# Side-chain substitutions in a nanobody directed at a bacterial DUF5519 family protein

A surface that mixes acidic, basic and aromatic groups poses a difficult problem for a binder, because a side chain suited to one residue may be poorly matched to its neighbor. The site on this bacterial DUF5519 family protein was such a surface, with histidines and charged residues along its strands and further charged and aromatic residues in its loops. All structures and binding effects described here were computed rather than measured, and may be mistaken.

Target sequence: MSNLKLNLVTALERIPGITHQPWPERDDGFSTIHFHDREIAHFHNFNEIDLRLGRRLIKQEKLTPPTDSIHHPKRSANSQFLEMRFTQTQDIQRIVHLVKLLTGMAGA

Starting nanobody (VHH) sequence: QVQLVESGGALVQPGGSLRLSCAASGFTVSDVPVRWYRQAPGKEREWVAGMSSDPGPKSYEDSVKGRFTISRDDARNTVYLQMNSLKPEDTAVYYCNVLARREYWGQGTQVTVSS

The predicted pose of the binder on its target:
Amino acid sequence: MSNLKLNLVTALERIPGITHQPWPERDDGFSTIHFHDREIAHFHNFNEIDLRLGRRLIKQEKLTPPTDSIHHPKRSANSQFLEMRFTQTQDIQRIVHLVKLLTGMAGA
Amino acid sequence: QVQLVESGGALVQPGGSLRLSCAASGFTVSDVPVRWYRQAPGKEREWVAGMSSDPGPKSYEDSVKGRFTISRDDARNTVYLQMNSLKPEDTAVYYCNVLARREYWGQGTQVTVSS
Repeated sequence: MSNLKLNLVTALERIPGITHQPWPERDDGFSTIHFHDREIAHFHNFNEIDLRLGRRLIKQEKLTPPTDSIHHPKRSANSQFLEMRFTQTQDIQRIVHLVKLLTGMAGA
Repeated sequence: QVQLVESGGALVQPGGSLRLSCAASGFTVSDVPVRWYRQAPGKEREWVAGMSSDPGPKSYEDSVKGRFTISRDDARNTVYLQMNSLKPEDTAVYYCNVLARREYWGQGTQVTVSS
């Protein structure tokens, strides 16, 4: 697990109800993030996460997906999912903030 | 309560096809990763295929790529494994698996590929 993914997983798991589930059969960095039983995100690799944020939150936060997505090149603009890349520490902070908004823990 | 029930296992000849089904209750299959595993006699259980919640990527163990397809029907709350070009080495008990906070397993269905 890369340092950035490890840092992001560590930060996410501090949110109550969040669990990271490794997929040991995968060597490409795929793994899932759950809120209680529900999958709310998964990593495509060590630097990309796909977040199930819902259309309202995506619009409210003015989020846009990468224009050169490999995993979701045909994803609808109305999708409830948003792909995000994380290559710097501030990207981690942005993703953690969004998950806190999703789970209702923002500003706690 | 979570329950997974596999069906569709049968005896087939090499080159044949089968579709396995996994009917789920107690959760929604589109909310969680779903996976197929298999266990041949005298061997460890091994992962075969997986998909995350919709629209997560689908993934396959190398020996089944191009021959097996995982899918799900959200209206029927059911997961499928379409198995084509079956080989004797595909003979195993096939298990449905759901990954939530913990793993849940079905009882398995037997697939036998033999002349």

Residues were numbered sequentially along each chain, without an antibody numbering scheme. Each step was compared with the baseline, the best design up to that point.

## 1. Position 53, S to R

Substituting S to R at position 53, in CDR2, made the nanobody far less likely to bind, by the model. Serine had rested against target E39 and hydrogen-bonded to it through backbone and side chain. The variant could not be placed reliably, suggesting that arginine was too long here despite its complementary charge.

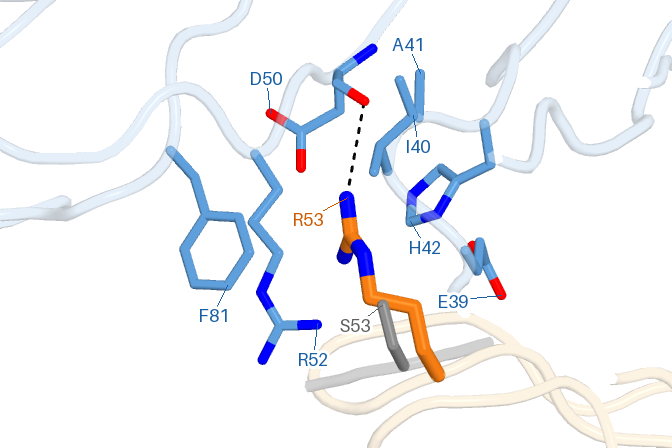
S to R at position 53 with target E39, H42 and R52; in the close-ups, old side chains are gray, new ones orange and target residues blue. Dashes in these pictures mark polar contacts in a single prediction; a bond that most other predictions lack is treated as absent in the text.

## 2. Position 55, P to I

With P to I at position 55, also in CDR2, predicted affinity fell sharply. The proline had made no persistent target contact, yet the variant had no dependable binding pose. An altered loop conformation was possible, but the contacts offered no explanation.

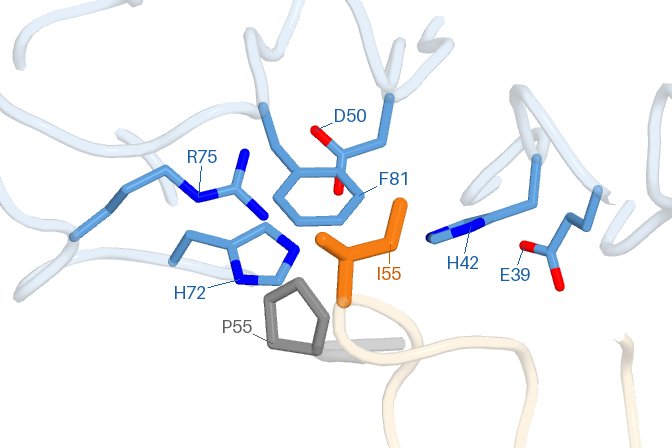
P to I at position 55, with target H42, R75 and F81.

## 3. Position 55, P to Y

The substitution P to Y at position 55 left the ranking essentially unchanged. Neither residue engaged the target consistently. Tolerance of tyrosine argued against bulk or proline loss alone as the problem with isoleucine, whose branching near the backbone may have mattered instead.

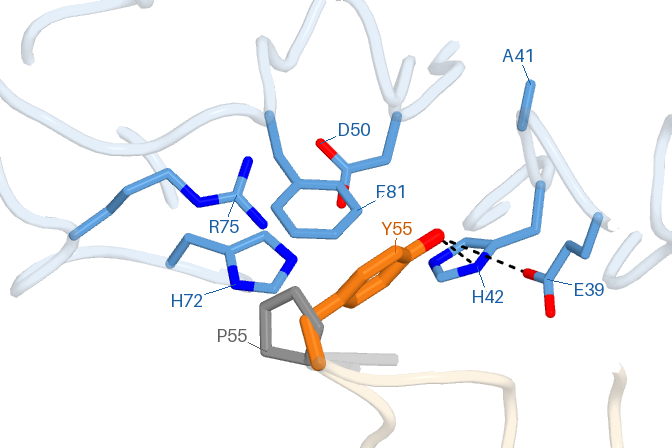
P to Y at position 55, with target H42, H72 and F81.

## 4. Position 35, R to I

The modelled interface deteriorated severely after R to I at position 35, in CDR1. Arginine had lain against target W23, and no reliable complex emerged without it. Isoleucine probably lacked the reach, or the flat cationic group, that suits an indole ring.

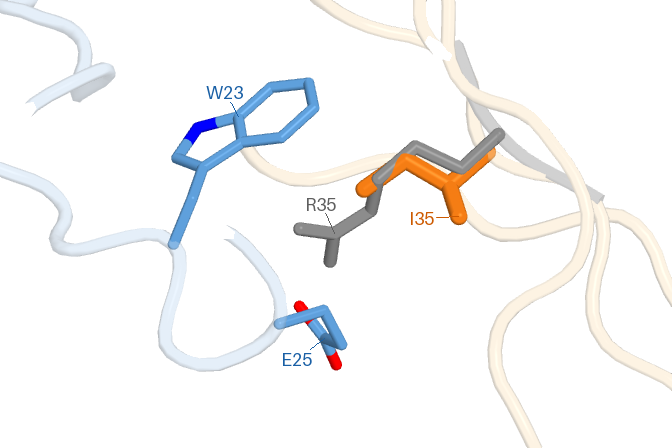
R to I at position 35, overlaid on the baseline pose, with target W23 and E25.

## 5. Position 57, P to N

Changing P to N at position 57, in CDR2, had little effect on predicted affinity. Proline had formed no lasting contact, whereas asparagine met target F30 and hydrogen-bonded to target H42. These new interactions brought no evident net benefit.

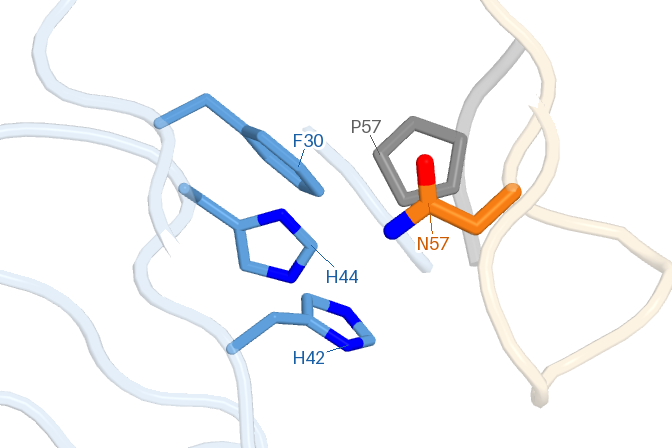
P to N at position 57, with target F30, H42 and H44.

## 6. Position 57, P to D

The design with P to D at position 57 ranked higher and became the baseline. Aspartate lay against target H42 and hydrogen-bonded to it, although it approached the like-charged target D50, and binder D31 lost its salt bridge to target R38. Since the similarly sized asparagine had also bonded to H42, the advantage plausibly came from the carboxylate, a strong acceptor for histidine donors.

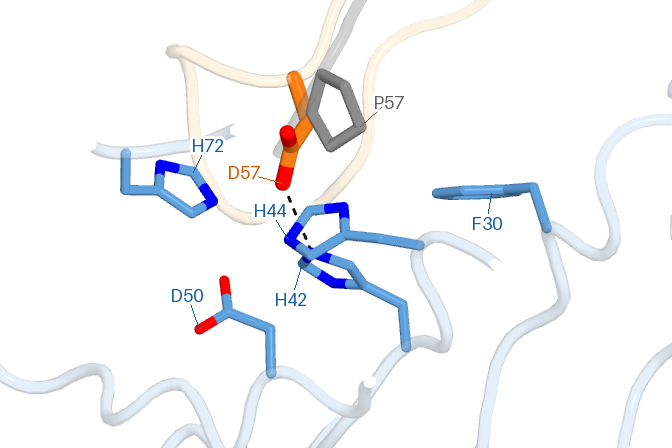
P to D at position 57, with target H42, H44 and D50.

## 7. Position 53, S to R

Repeated on the baseline carrying D57, S to R at position 53 again ranked far lower. Serine's hydrogen bonds and close fit to target E39 gave way to an uncertain pose. The recurrence supported the inference that this position could not accommodate a long, basic side chain.

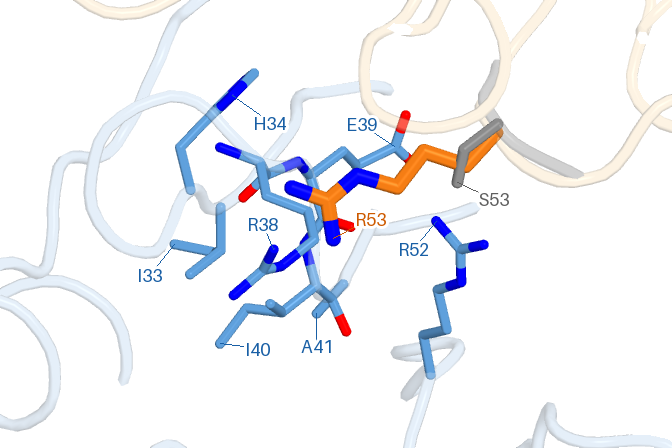
S to R at position 53, overlaid on the baseline pose, with target R38, E39 and R52.

## 8. Position 54, D to Q

A large decrease in predicted affinity followed D to Q at position 54, in CDR2. Aspartate had formed a salt bridge with target R75 and contacted target F81, while sitting near the acidic target D50. The longer, neutral glutamine yielded no trustworthy pose, suggesting that the salt bridge outweighed any repulsion from D50.

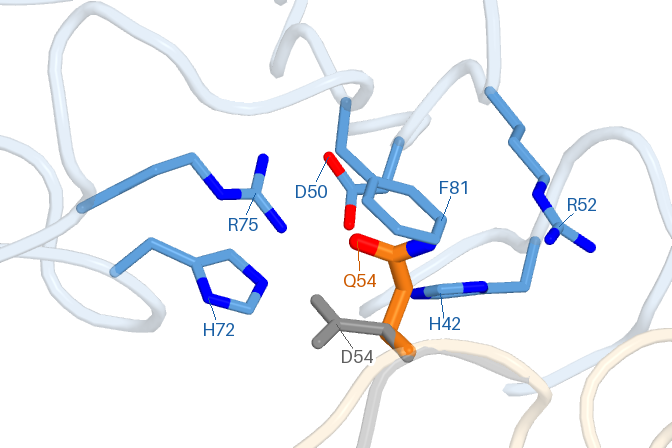
D to Q at position 54, overlaid on the baseline pose, with target D50, R75 and F81.

## 9. Position 32, V to T

By the model, V to T at position 32, in CDR1, made binding less likely. Valine had only grazed target D37 and E39; threonine did likewise and also brushed target H34. Such marginal contacts did not explain the decline, though replacing a methyl with a hydroxyl may have disturbed packing within the nanobody.

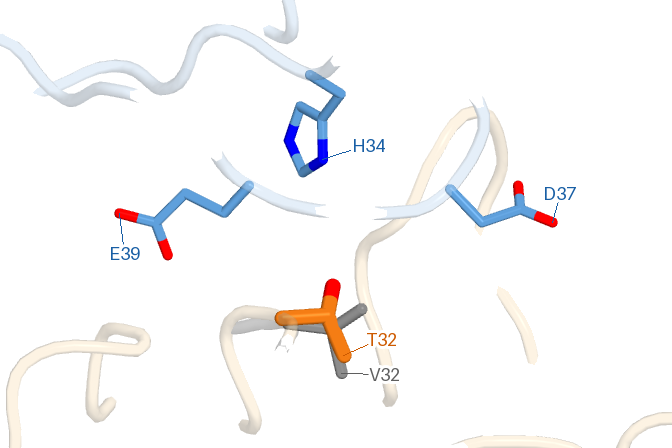
V to T at position 32, with target H34, D37 and E39.

## 10. Position 30, S to Y

After S to Y at position 30, in CDR1, the design ranked about level with the baseline. A backbone hydrogen bond to target R52 was exchanged for tyrosine packing against that arginine. Binder D57 gained contact with target F30, while binder Y37 lost its packing against target E25 and binder R101 its backbone bond to target D37. The gains and losses apparently balanced.

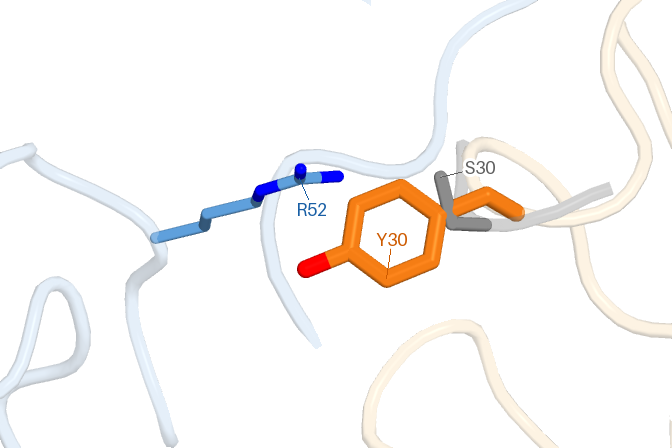
S to Y at position 30, with target R52.

## 11. Position 101, R to Q

Predicted affinity decreased with R to Q at position 101, in CDR3. Glutamine retained the backbone hydrogen bonds to target Q21 and D37, stayed against target H36, and added packing with D37. The positive charge was gone, but the contacts themselves gave no clear reason for the decrease.

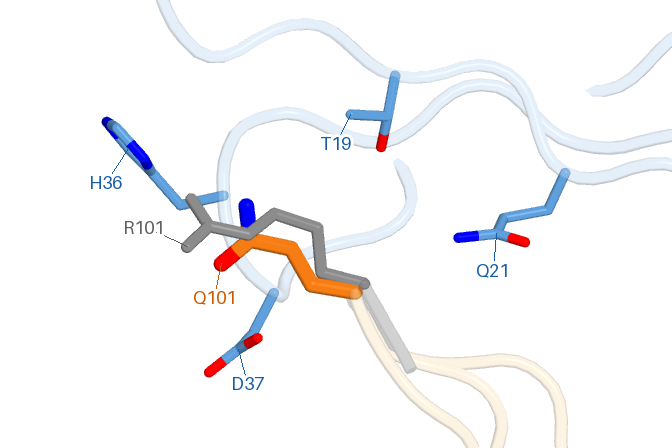
R to Q at position 101, with target Q21, H36 and D37.

## 12. Position 59, S to R

Introducing S to R at position 59, in CDR2, caused the modelled interface to deteriorate greatly. Serine had hydrogen-bonded to target R26. Arginine instead pressed against R26 and target F30 and formed a salt bridge with target D28. Elsewhere, binder D31 and R35 gained salt bridges to target R38 and E25, respectively, and binder W47 met R26. Replacing a hydrogen bond with closely opposed positive charges probably cost more than these additions returned.

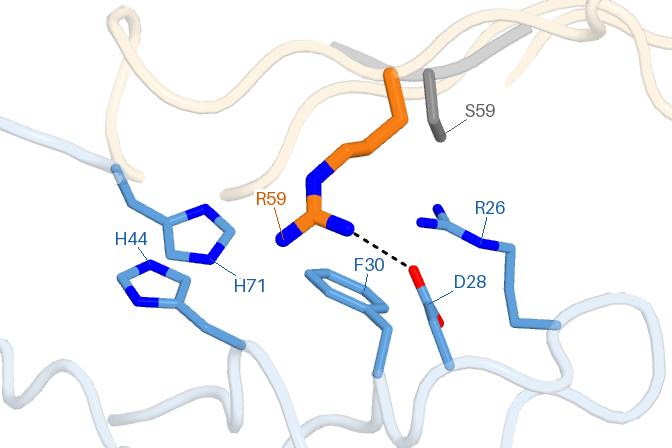
S to R at position 59, with target R26, D28 and F30.

## 13. Position 52, S to P

The modelled interface improved with S to P at position 52, in CDR2, and the substitution was carried forward. Serine had scarcely reached target F30, E39 and H42, whereas proline sat against the rings of F30 and H42. Binder D57 gained a hydrogen bond to target H44, although binder S53 and R101 lost packing with target E39 and H36, respectively. The compact ring likely filled a space beside the aromatic residues and may have stiffened the loop.

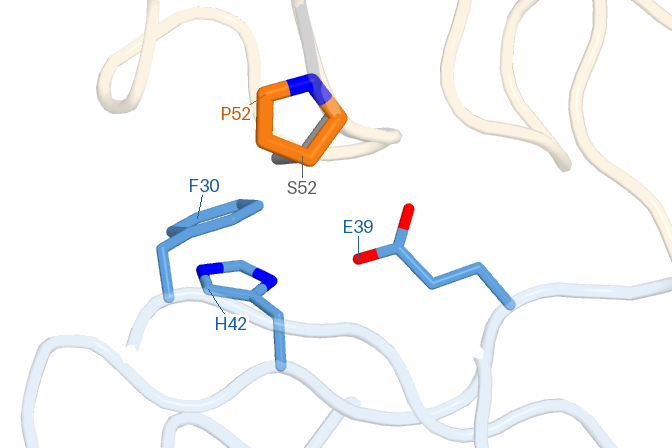
S to P at position 52, with target F30, E39 and H42.

## 14. Position 99, L to F

The variant with L to F at position 99, in CDR3, ranked far below the baseline. Leucine had nestled against target Q21 and W23; phenylalanine kept Q21 but traded W23 for target H34. Binder A100 and R101 also lost their backbone hydrogen bonds to Q21, so the larger ring appeared to have displaced the loop from that strand.

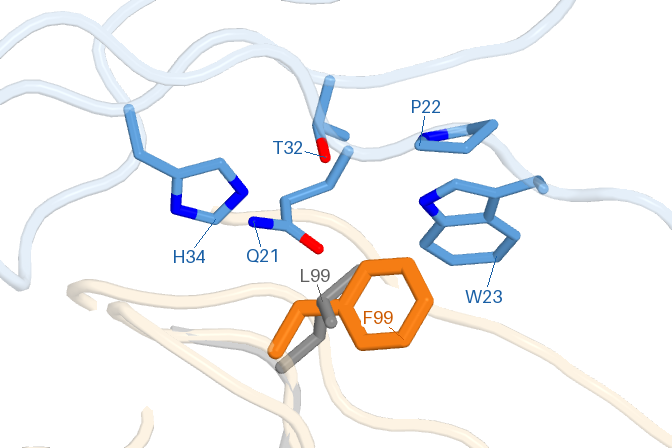
L to F at position 99, with target Q21, W23 and H34.

## 15. Position 31, D to E

Little changed in predicted affinity with D to E at position 31, in CDR1. Glutamate preserved the contact with target R38 and the backbone-to-backbone hydrogen bond with target E39. It lost the salt bridge to target R52, while binder R101 regained contact with target H36. That salt bridge therefore seemed dispensable in this setting.

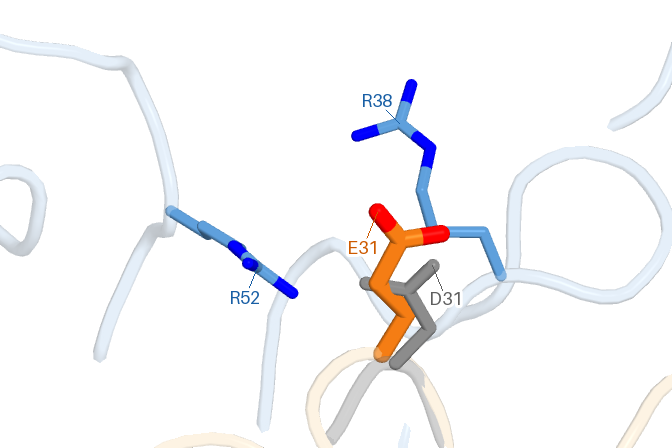
D to E at position 31, with target R38 and R52.

## 16. Position 101, R to N

With R to N at position 101, the nanobody was about as likely to bind, by the model. In this baseline, arginine had engaged target D37 through a salt bridge, packing and a backbone hydrogen bond. Asparagine replaced these with a side-chain hydrogen bond and kept the backbone bond to target Q21, while the backbone of binder A100 switched from Q21 to target H34. Positive charge thus seemed inessential, and glutamine's poorer result may have reflected its geometry or the earlier baseline.

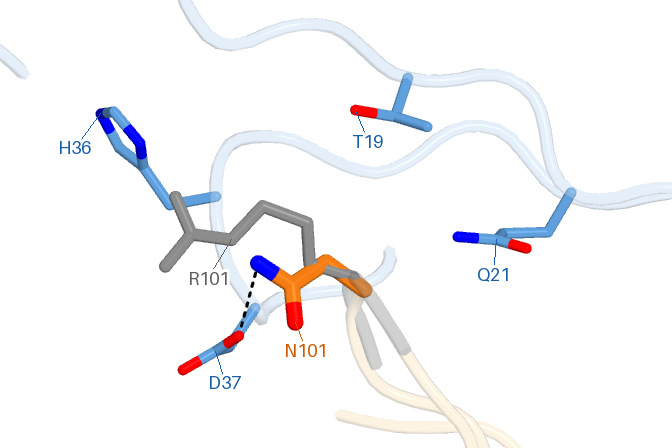
R to N at position 101, with target Q21, H36 and D37.

## 17. Position 53, S to N

Predicted affinity increased with S to N at position 53, which established a new baseline. Asparagine kept serine's backbone hydrogen bond to target E39, while its side chain bonded to the backbone of E39 and to target H42. It also fitted against E39 and target F81, and binder D57 and R101 gained packing with target H44 and H36, respectively. A short amide, able to donate and accept hydrogen bonds, apparently bridged a space unsuited to arginine.

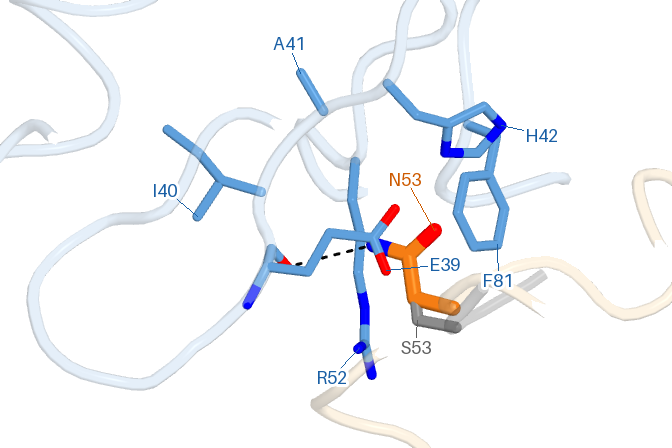
S to N at position 53, with target E39, H42 and F81.

## 18. Position 52, P to M

Substituting P to M at position 52 dropped the design far down the ranking. Proline had fitted against target F30 and H42, but the methionine variant had no convincing pose. Because serine had been accommodated earlier, methionine's length was a likelier cause than the loss of rigidity alone.

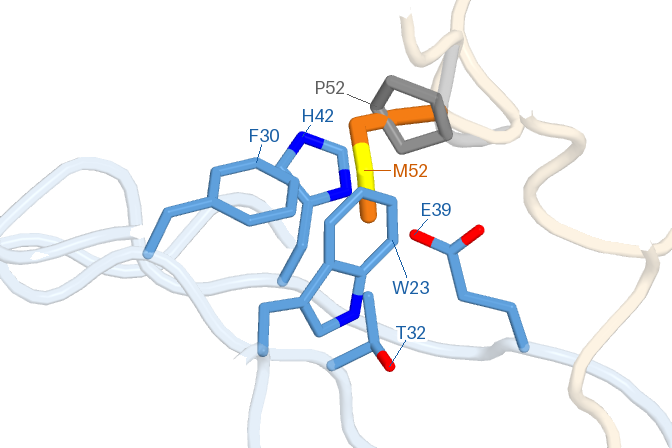
P to M at position 52, overlaid on the baseline pose, with target F30, T32 and H42.

## The final design and the preferences of the site

The best design came from step 17 and combined P to D at position 57, S to P at position 52 and S to N at position 53, all in CDR2. It ranked far higher than the starting nanobody, and its interface was predicted with confidence.

Final sequence: QVQLVESGGALVQPGGSLRLSCAASGFTVSDVPVRWYRQAPGKEREWVAGMPNDPGDKSYEDSVKGRFTISRDDARNTVYLQMNSLKPEDTAVYYCNVLARREYWGQGTQVTVSS

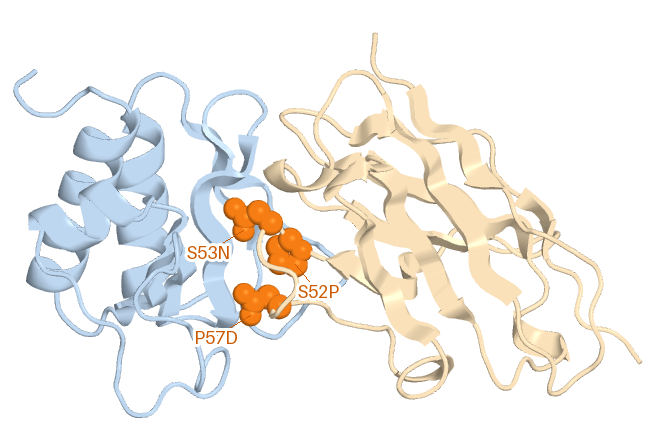
The final complex, with the target pale blue, the binder pale orange and the side chains that differ from the start as orange spheres.

The predictions favored compact CDR2 side chains gathered around target H42: proline at binder position 52 against target F30 and H42, asparagine at 53 bridging target E39 and H42, and aspartate at 57 hydrogen-bonding to target H42, H44 and H72. They also favored keeping binder D54 paired with target R75, and binder S59 as a small, neutral partner for target R26.

Beyond CDR2, the modelled interface rested on binder P33, R35 and L99 around target W23, with framework W47 against target E25. Backbone hydrogen bonds ran from binder position 31 to target E39 and from positions 100 and 101 to target Q21. Either acidic residue served at binder position 31, and arginine or asparagine at 101.

The predictions disfavored long side chains at binder positions 52 and 53, arginine at 59 beside target R26, glutamine in place of the acid at 54, phenylalanine at 99, and isoleucine at 35 or 55. Threonine at 32 and glutamine at 101 carried smaller penalties. Overall, the model preferred short side chains matched closely to their partners, and additional contacts alone did not ensure a higher rank.